# Nanobody replacements against a Corynebacterium regulator

The target is a helix-turn-helix transcriptional regulator from Corynebacterium.

Target sequence: MNTLYSPGAIPVFELRHRVRLAREHASLSQGELAEASGLSRPGIAKIEQGSTKPRRTTLLLIALATGVDSYWLETGESPKTNAFRAPHPPDEHTS

Starting nanobody, numbered sequentially along the chain: QVQLVESGGGLVQAGGSLRLSCVVSGSVPDNVVNGWYRQAPGKQRELVAAITSGGTPLYVDSVKGRFTISKDNAKKTVYLQMNSLKPEDTADYFCNLLDPDYDDPDVWGQGTQVTVSS

Computed backbone of the complex, before any changes:
Amino acid sequence: MNTLYSPGAIPVFELRHRVRLAREHASLSQGELAEASGLSRPGIAKIEQGSTKPRRTTLLLIALATGVDSYWLETGESPKTNAFRAPHPPDEHTS
Amino acid sequence: QVQLVESGGGLVQAGGSLRLSCVVSGSVPDNVVNGWYRQAPGKQRELVAAITSGGTPLYVDSVKGRFTISKDNAKKTVYLQMNSLKPEDTADYFCNLLDPDYDDPDVWGQGTQVTVSS
């Protein structure tokens, strides 16, 4: 047996991680996002730390300021998301 | 403590224009964002436009280029100029102040109905 594998938990992105990802996607500091969105820098920091539960409107302002999709930011799902199912069949590549 | 009164709605043909007004009274914190929302029958209330305390306008894609949000601080009034209206813009329109730094409840006015006929 030459396969090496260590089973373990697969962490999921929480809202706080998606907000940080949105900001970094736009190449913004927390201060720059605050200015672009009308939010305070401490408010953004609290959201990214998970210590504040932002309202939907607050997330929409972040999405508009960063250019990310607001449905994804709020939910972690892609727009028009397929239901989560078993992996695609191995023969989907047709090149 | 804060009151919001919307006006300017009505019936208009597709392609037409309306200007909504939101008069804000009471004690308004300096750092709030002003927003316009809409709610069509059977749907969730959704943001259509916002203007930051610094005056930066933000729009959802479905209204960008057609709607303009502005404010007049002397009159304590937030406006939504709606041009090139479509039947899908038919909804009750609401303004709101929000403090994005806190979990306080949003303050809502009674709304103003916009109906766009085809």

Every structure here is predicted, and every outcome is computed from those structures rather than measured.

## p.Leu58Glu + p.Tyr59Phe

In the binder's CDR2, Leu58 rests against target Leu64, which Tyr59 only grazes. The variant ranks lower than the starting design, which remains the incumbent. No reliable binding pose emerges. Placing a charge against a hydrophobic residue is a plausible cause, although the two replacements are not separated.

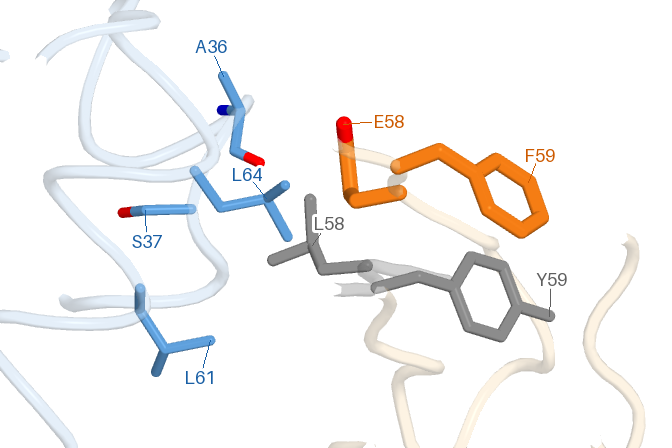
p.Leu58Glu + p.Tyr59Phe near target Leu61 and Leu64, with old side chains in gray, new ones in orange and target residues in blue. Each close-up shows one of several predicted models, with close polar atoms joined by dashes; the description keeps to bonds found in a majority of the models.

## p.Thr52Ser

Thr52 of CDR2 lies against target Gly38. With serine there, the design underperforms in silico and cannot be placed with confidence. Serine keeps the hydroxyl but lacks the methyl group, which may be needed to fill the space beside the glycine.

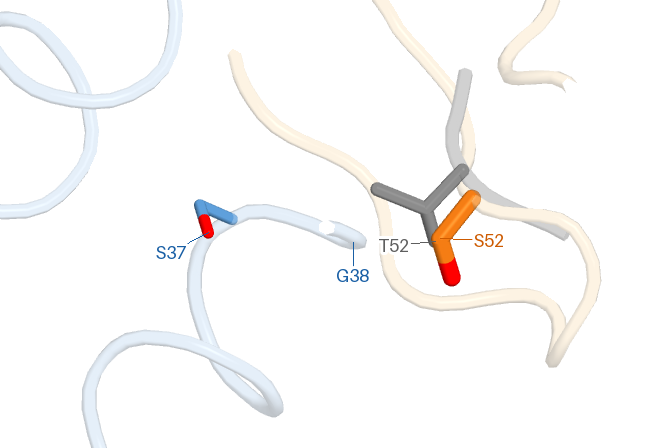
p.Thr52Ser beside target Ser37 and Gly38.

## p.Thr56Val + p.Asp103Ile

Thr56 in CDR2 brushes target Ala36, and Asp103 in CDR3 has marginal contact with target Arg55. This variant ranks far better and becomes the incumbent. Val56 lightly touches target Glu35 and Ala36, while Ile103 has no stable partner. Such sparse contacts do not explain the gain, and neither replacement can be credited alone.

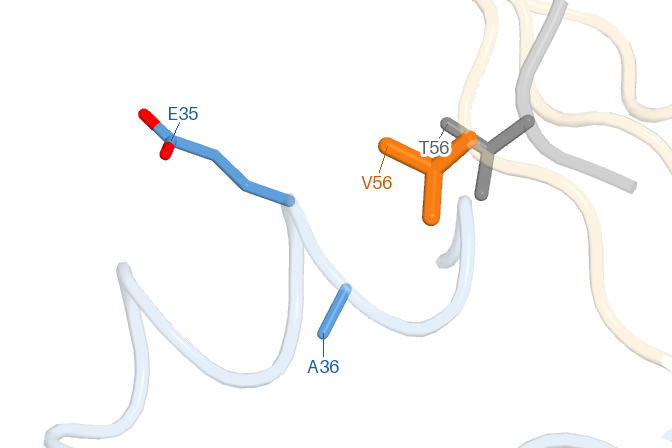
p.Thr56Val beside target Glu35 and Ala36.

## p.Leu98Met

Leu98 of CDR3 sits against target Thr57. The predicted effect of methionine is positive, and it is carried forward. Met98 only skims target Arg55 and Thr57, but binder Asp106 gains a salt bridge to that arginine. The flexible, unbranched side chain may let the loop settle where this pair can form.

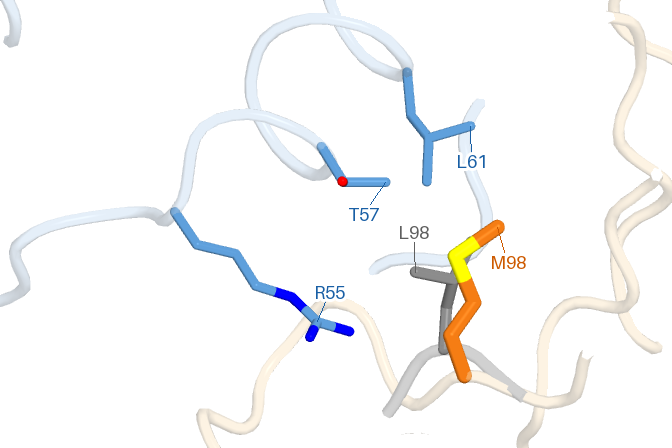
p.Leu98Met with target Arg55, Thr57 and Leu61.

## p.Ala50Thr + p.Tyr59Asn

In CDR2, Ala50 just reaches target Leu61, and Tyr59 grazes target Leu64. The pair of replacements ranks far worse than the incumbent. Binder Thr50 and Met98 now press on target Leu61, and binder Val60 on target Leu64, which Asn59 still brushes. Binder Leu58 leaves target Ser37. The added packing does not account for the drop, which could stem from either replacement.

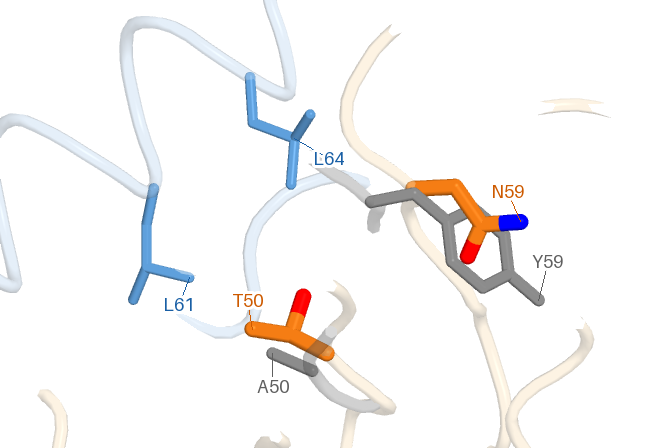
p.Ala50Thr + p.Tyr59Asn near target Leu61 and Leu64.

## p.Leu58Gly + p.Tyr102Trp

The incumbent's Leu58 nestles among target Ser37, Leu64 and Ala65, while Tyr102 in CDR3 skims target Arg55. The predicted effect is strongly negative, and no dependable pose results. Glycine removes a hydrophobic side chain and loosens the backbone, a likely cause, although the bulky tryptophan may contribute.

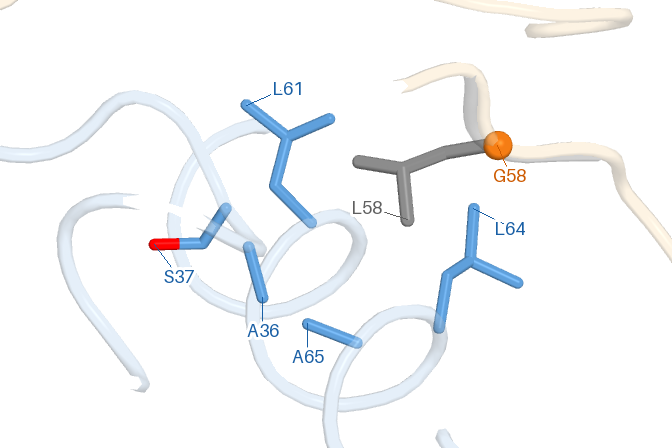
p.Leu58Gly laid onto the earlier design's pose, near target Ser37, Leu64 and Ala65.

## p.Met98Glu + p.Asp101Leu

In CDR3, Met98 lightly contacts target Arg55 and Thr57, and Asp101 hydrogen-bonds to the backbone and side chain of target Ser40. The variant ranks lower. Its pose shifts: Glu98 forms a salt bridge with target Arg55 and a hydrogen bond with target Thr57, while Leu101 meets target Gly43, Lys46, Ile47 and Thr52. Losing the serine bonds may outweigh these gains, but neither replacement is tested alone.

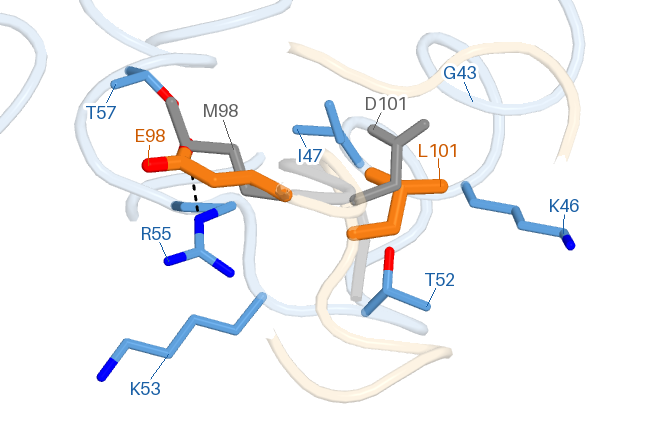
p.Met98Glu + p.Asp101Leu with target Gly43, Lys46, Ile47, Arg55 and Thr57, the old binder laid onto the new pose.

## p.Leu58Ile

Binder Leu58, in contact with target Ser37, Leu64 and Ala65, is exchanged for its isomer. The result underperforms the incumbent in silico. Ile58 keeps the first two contacts but loses the alanine, suggesting that side-chain shape matters here as well as hydrophobicity.

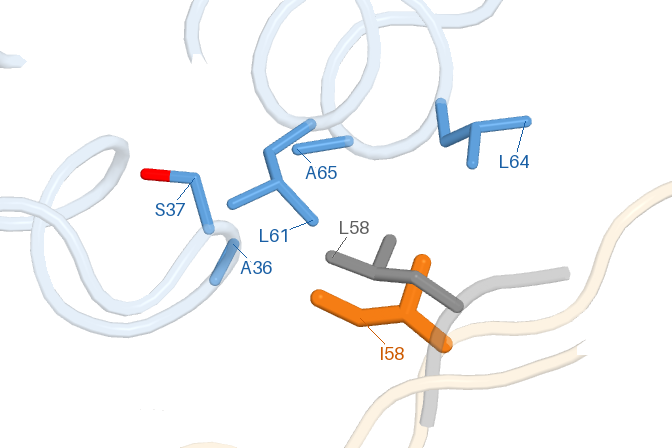
p.Leu58Ile among target Ser37, Leu64 and Ala65.

## p.Asp104Glu

Asp104 in CDR3 has no persistent contact with the target. The ranking is essentially unchanged, and the incumbent stays. Glu104 also lacks a partner, which probably makes the extra length harmless, though binder Met98 gains packing against target Arg55 and Leu61.

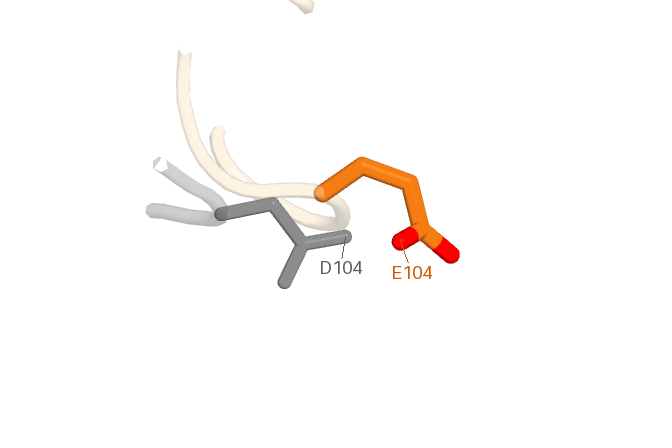
p.Asp104Glu, with no target residue close enough to draw.

## p.Asp101Asn

Binder Asp101, hydrogen-bonded to target Ser40, becomes its neutral amide counterpart. The predicted effect is negative. Asn101 retains the bonds and also leans on the serine, so lost contacts are not the explanation. A charged carboxylate may simply be the better hydrogen-bond acceptor.

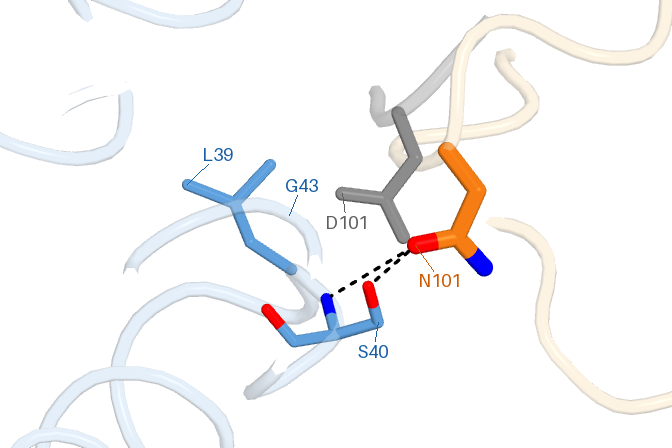
p.Asp101Asn near target Leu39, Ser40 and Gly43.

## p.Asp99Glu

Asp99 of CDR3 makes glancing contact with target Arg55. Glutamate ranks about level with it and is not retained. Glu99 and binder Asp104 form backbone hydrogen bonds to the arginine, binder Val33 and Met98 engage target Leu61, and binder Leu58 loses target Ser37. These rearrangements apparently bring no net benefit.

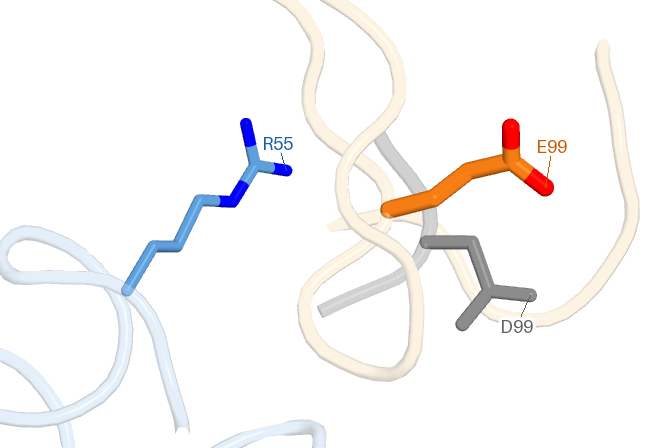
p.Asp99Glu beside target Arg55.

## p.Asp101Glu

Binder Asp101, the partner of target Ser40, is lengthened by one methylene. The predicted effect is neutral, so aspartate stays. Glu101 preserves the serine bonds and rests on target Leu39, while binder Leu58 slips from target Ser37. Together with the asparagine result, this suggests that charge matters more than length.

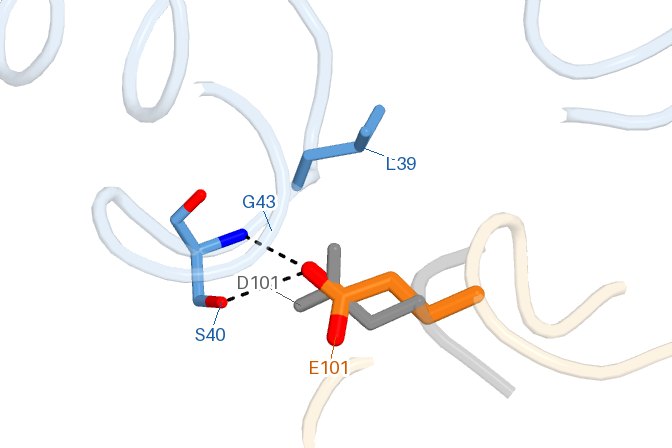
p.Asp101Glu near target Leu39, Ser40 and Gly43.

## p.Pro100Met

Pro100 in CDR3 sits on target Leu39. The methionine variant ranks worse. Met100 spreads over target Gly38, Leu39 and Leu61, but binder Asp101 loses its bond to the side chain of target Ser40. Proline's rigid ring may hold its neighbor in position.

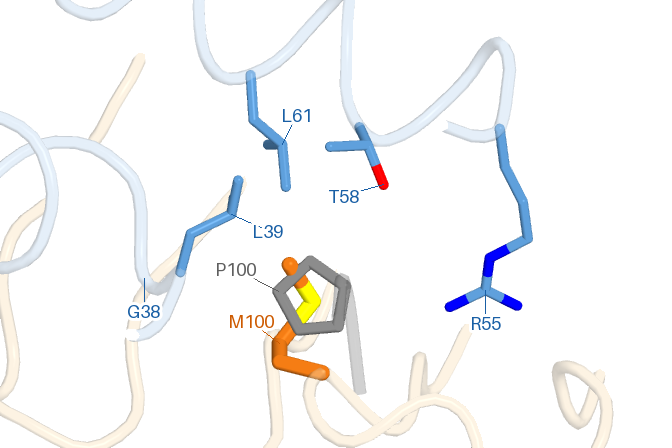
p.Pro100Met with target Gly38, Leu39 and Leu61.

## p.Tyr102Thr

Tyr102 of CDR3 only brushes target Arg55. With threonine in its place, the variant outperforms the incumbent in silico and succeeds it. Thr102 makes a backbone hydrogen bond to the arginine, binder Val33 and Met98 close onto target Leu61, and binder Pro100 reaches target Thr58. Removing the aromatic ring probably lets the loop seat more closely.

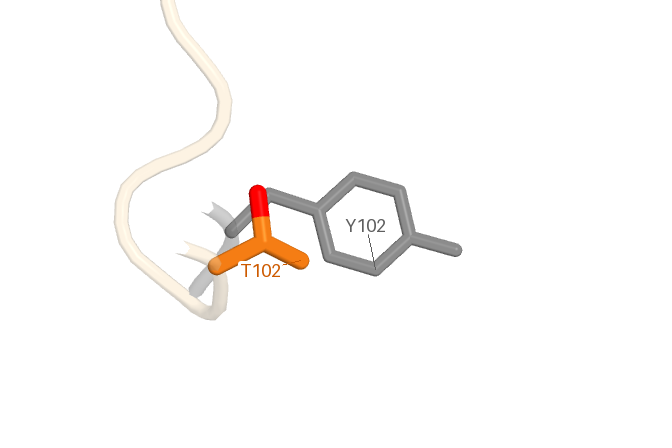
p.Tyr102Thr, with no target residue close enough to draw.

## p.Asp101Arg

In the new incumbent, Asp101 lies against target Leu39 and Ser40 and still hydrogen-bonds to the serine. Arginine ranks far lower and yields no trustworthy pose. Its long, positive side chain donates hydrogen bonds instead of accepting them, which fits the inferred preference for a carboxylate.

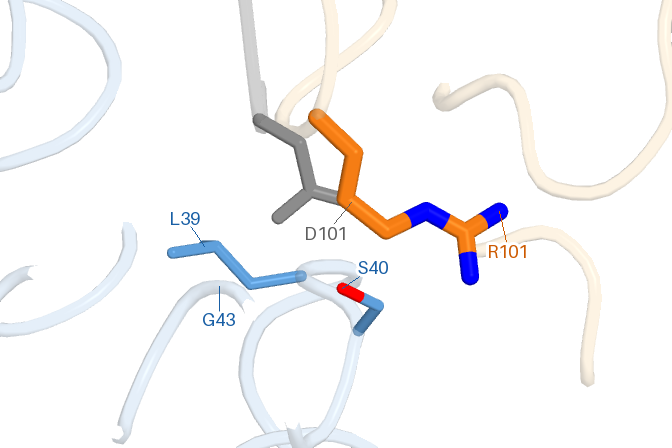
p.Asp101Arg laid onto the earlier design's pose, near target Leu39, Ser40 and Gly43.

## p.Thr52Leu

Binder Thr52 now contacts target Ser37 and Gly38. The predicted effect of leucine is negative. Leu52 keeps both contacts, and framework Tyr37 and Gln44 engage target Thr57 and Arg56, respectively. However, binder Leu58 loses target Ala65, and binder Asp99 and Pro100 lose backbone hydrogen bonds to target Arg55 and Thr58. The larger side chain may tilt the nanobody.

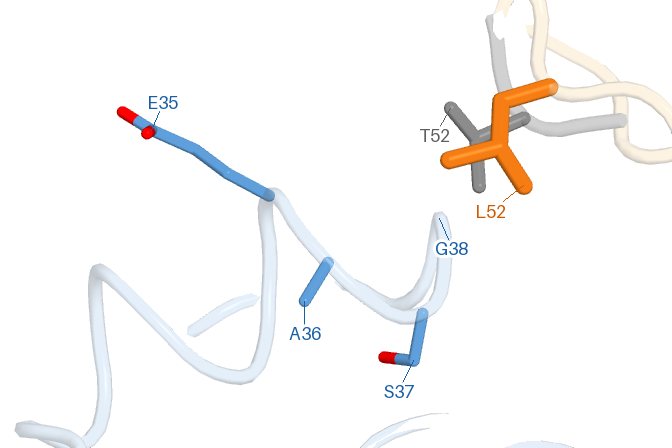
p.Thr52Leu beside target Glu35, Ala36, Ser37 and Gly38.

## p.Pro100Leu

Binder Pro100 fits against target Leu39, Thr58 and Leu61, with a backbone hydrogen bond to the threonine. The leucine variant ranks lower. Leu100 contacts target Thr57 and Leu61, while binder Met98 leaves target Leu61 and binder Asp99 loses its backbone bond to target Arg55. As with methionine, hydrophobic bulk seems a poor substitute for proline's constraint on the loop.

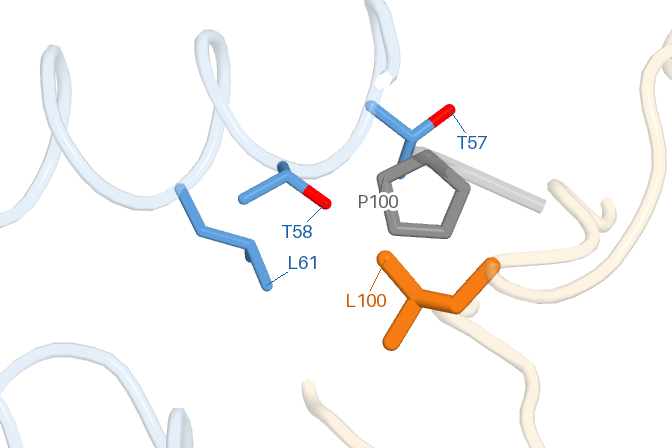
p.Pro100Leu with target Thr57, Thr58 and Leu61, the old binder laid onto the new pose.

## p.Thr56Val + p.Leu98Met + p.Tyr102Thr + p.Asp103Ile

The best design overall carries these four replacements. It ranks far higher than the starting nanobody, and its interface is predicted with confidence.

Final sequence: QVQLVESGGGLVQAGGSLRLSCVVSGSVPDNVVNGWYRQAPGKQRELVAAITSGGVPLYVDSVKGRFTISKDNAKKTVYLQMNSLKPEDTADYFCNLMDPDTIDPDVWGQGTQVTVSS

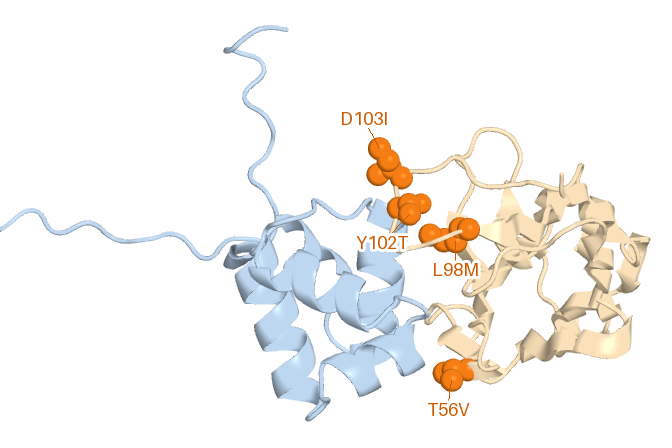
The final complex, with the target in pale blue, the binder in pale orange and the side chains that differ from the start as orange spheres.

## What the predictions favor

The predictions favor nonpolar cover for the target helix bearing Leu60, Leu61 and Leu64, supplied by binder Val33, Leu47, Leu58, Met98 and Pro100. Shape counts: leucine is preferred to isoleucine at binder position 58, and methionine to leucine at 98. Beside target Gly38, binder position 52 favors threonine over both the smaller serine and the larger leucine. Binder Val56 and Ile103 are supported only as a pair.

CDR3 supplies the modelled polar anchors. Position 101 favors aspartate or glutamate facing target Ser40, with proline before it and threonine rather than tyrosine after it. Target Arg55 is held by backbone hydrogen bonds involving binder Asp99 and Thr102 and by a salt bridge from binder Asp106. Binder positions 99 and 104 tolerate glutamate.

The predictions disfavor neutralizing or reversing the charge at binder position 101, trading Pro100 for a larger hydrophobic residue, and combining p.Ala50Thr + p.Tyr59Asn. Glutamate and glycine at position 58 are also suspect, though each is tried only alongside another replacement. Extra contacts alone are a poor guide to predicted binding, particularly when they cost CDR3 its hydrogen bonds.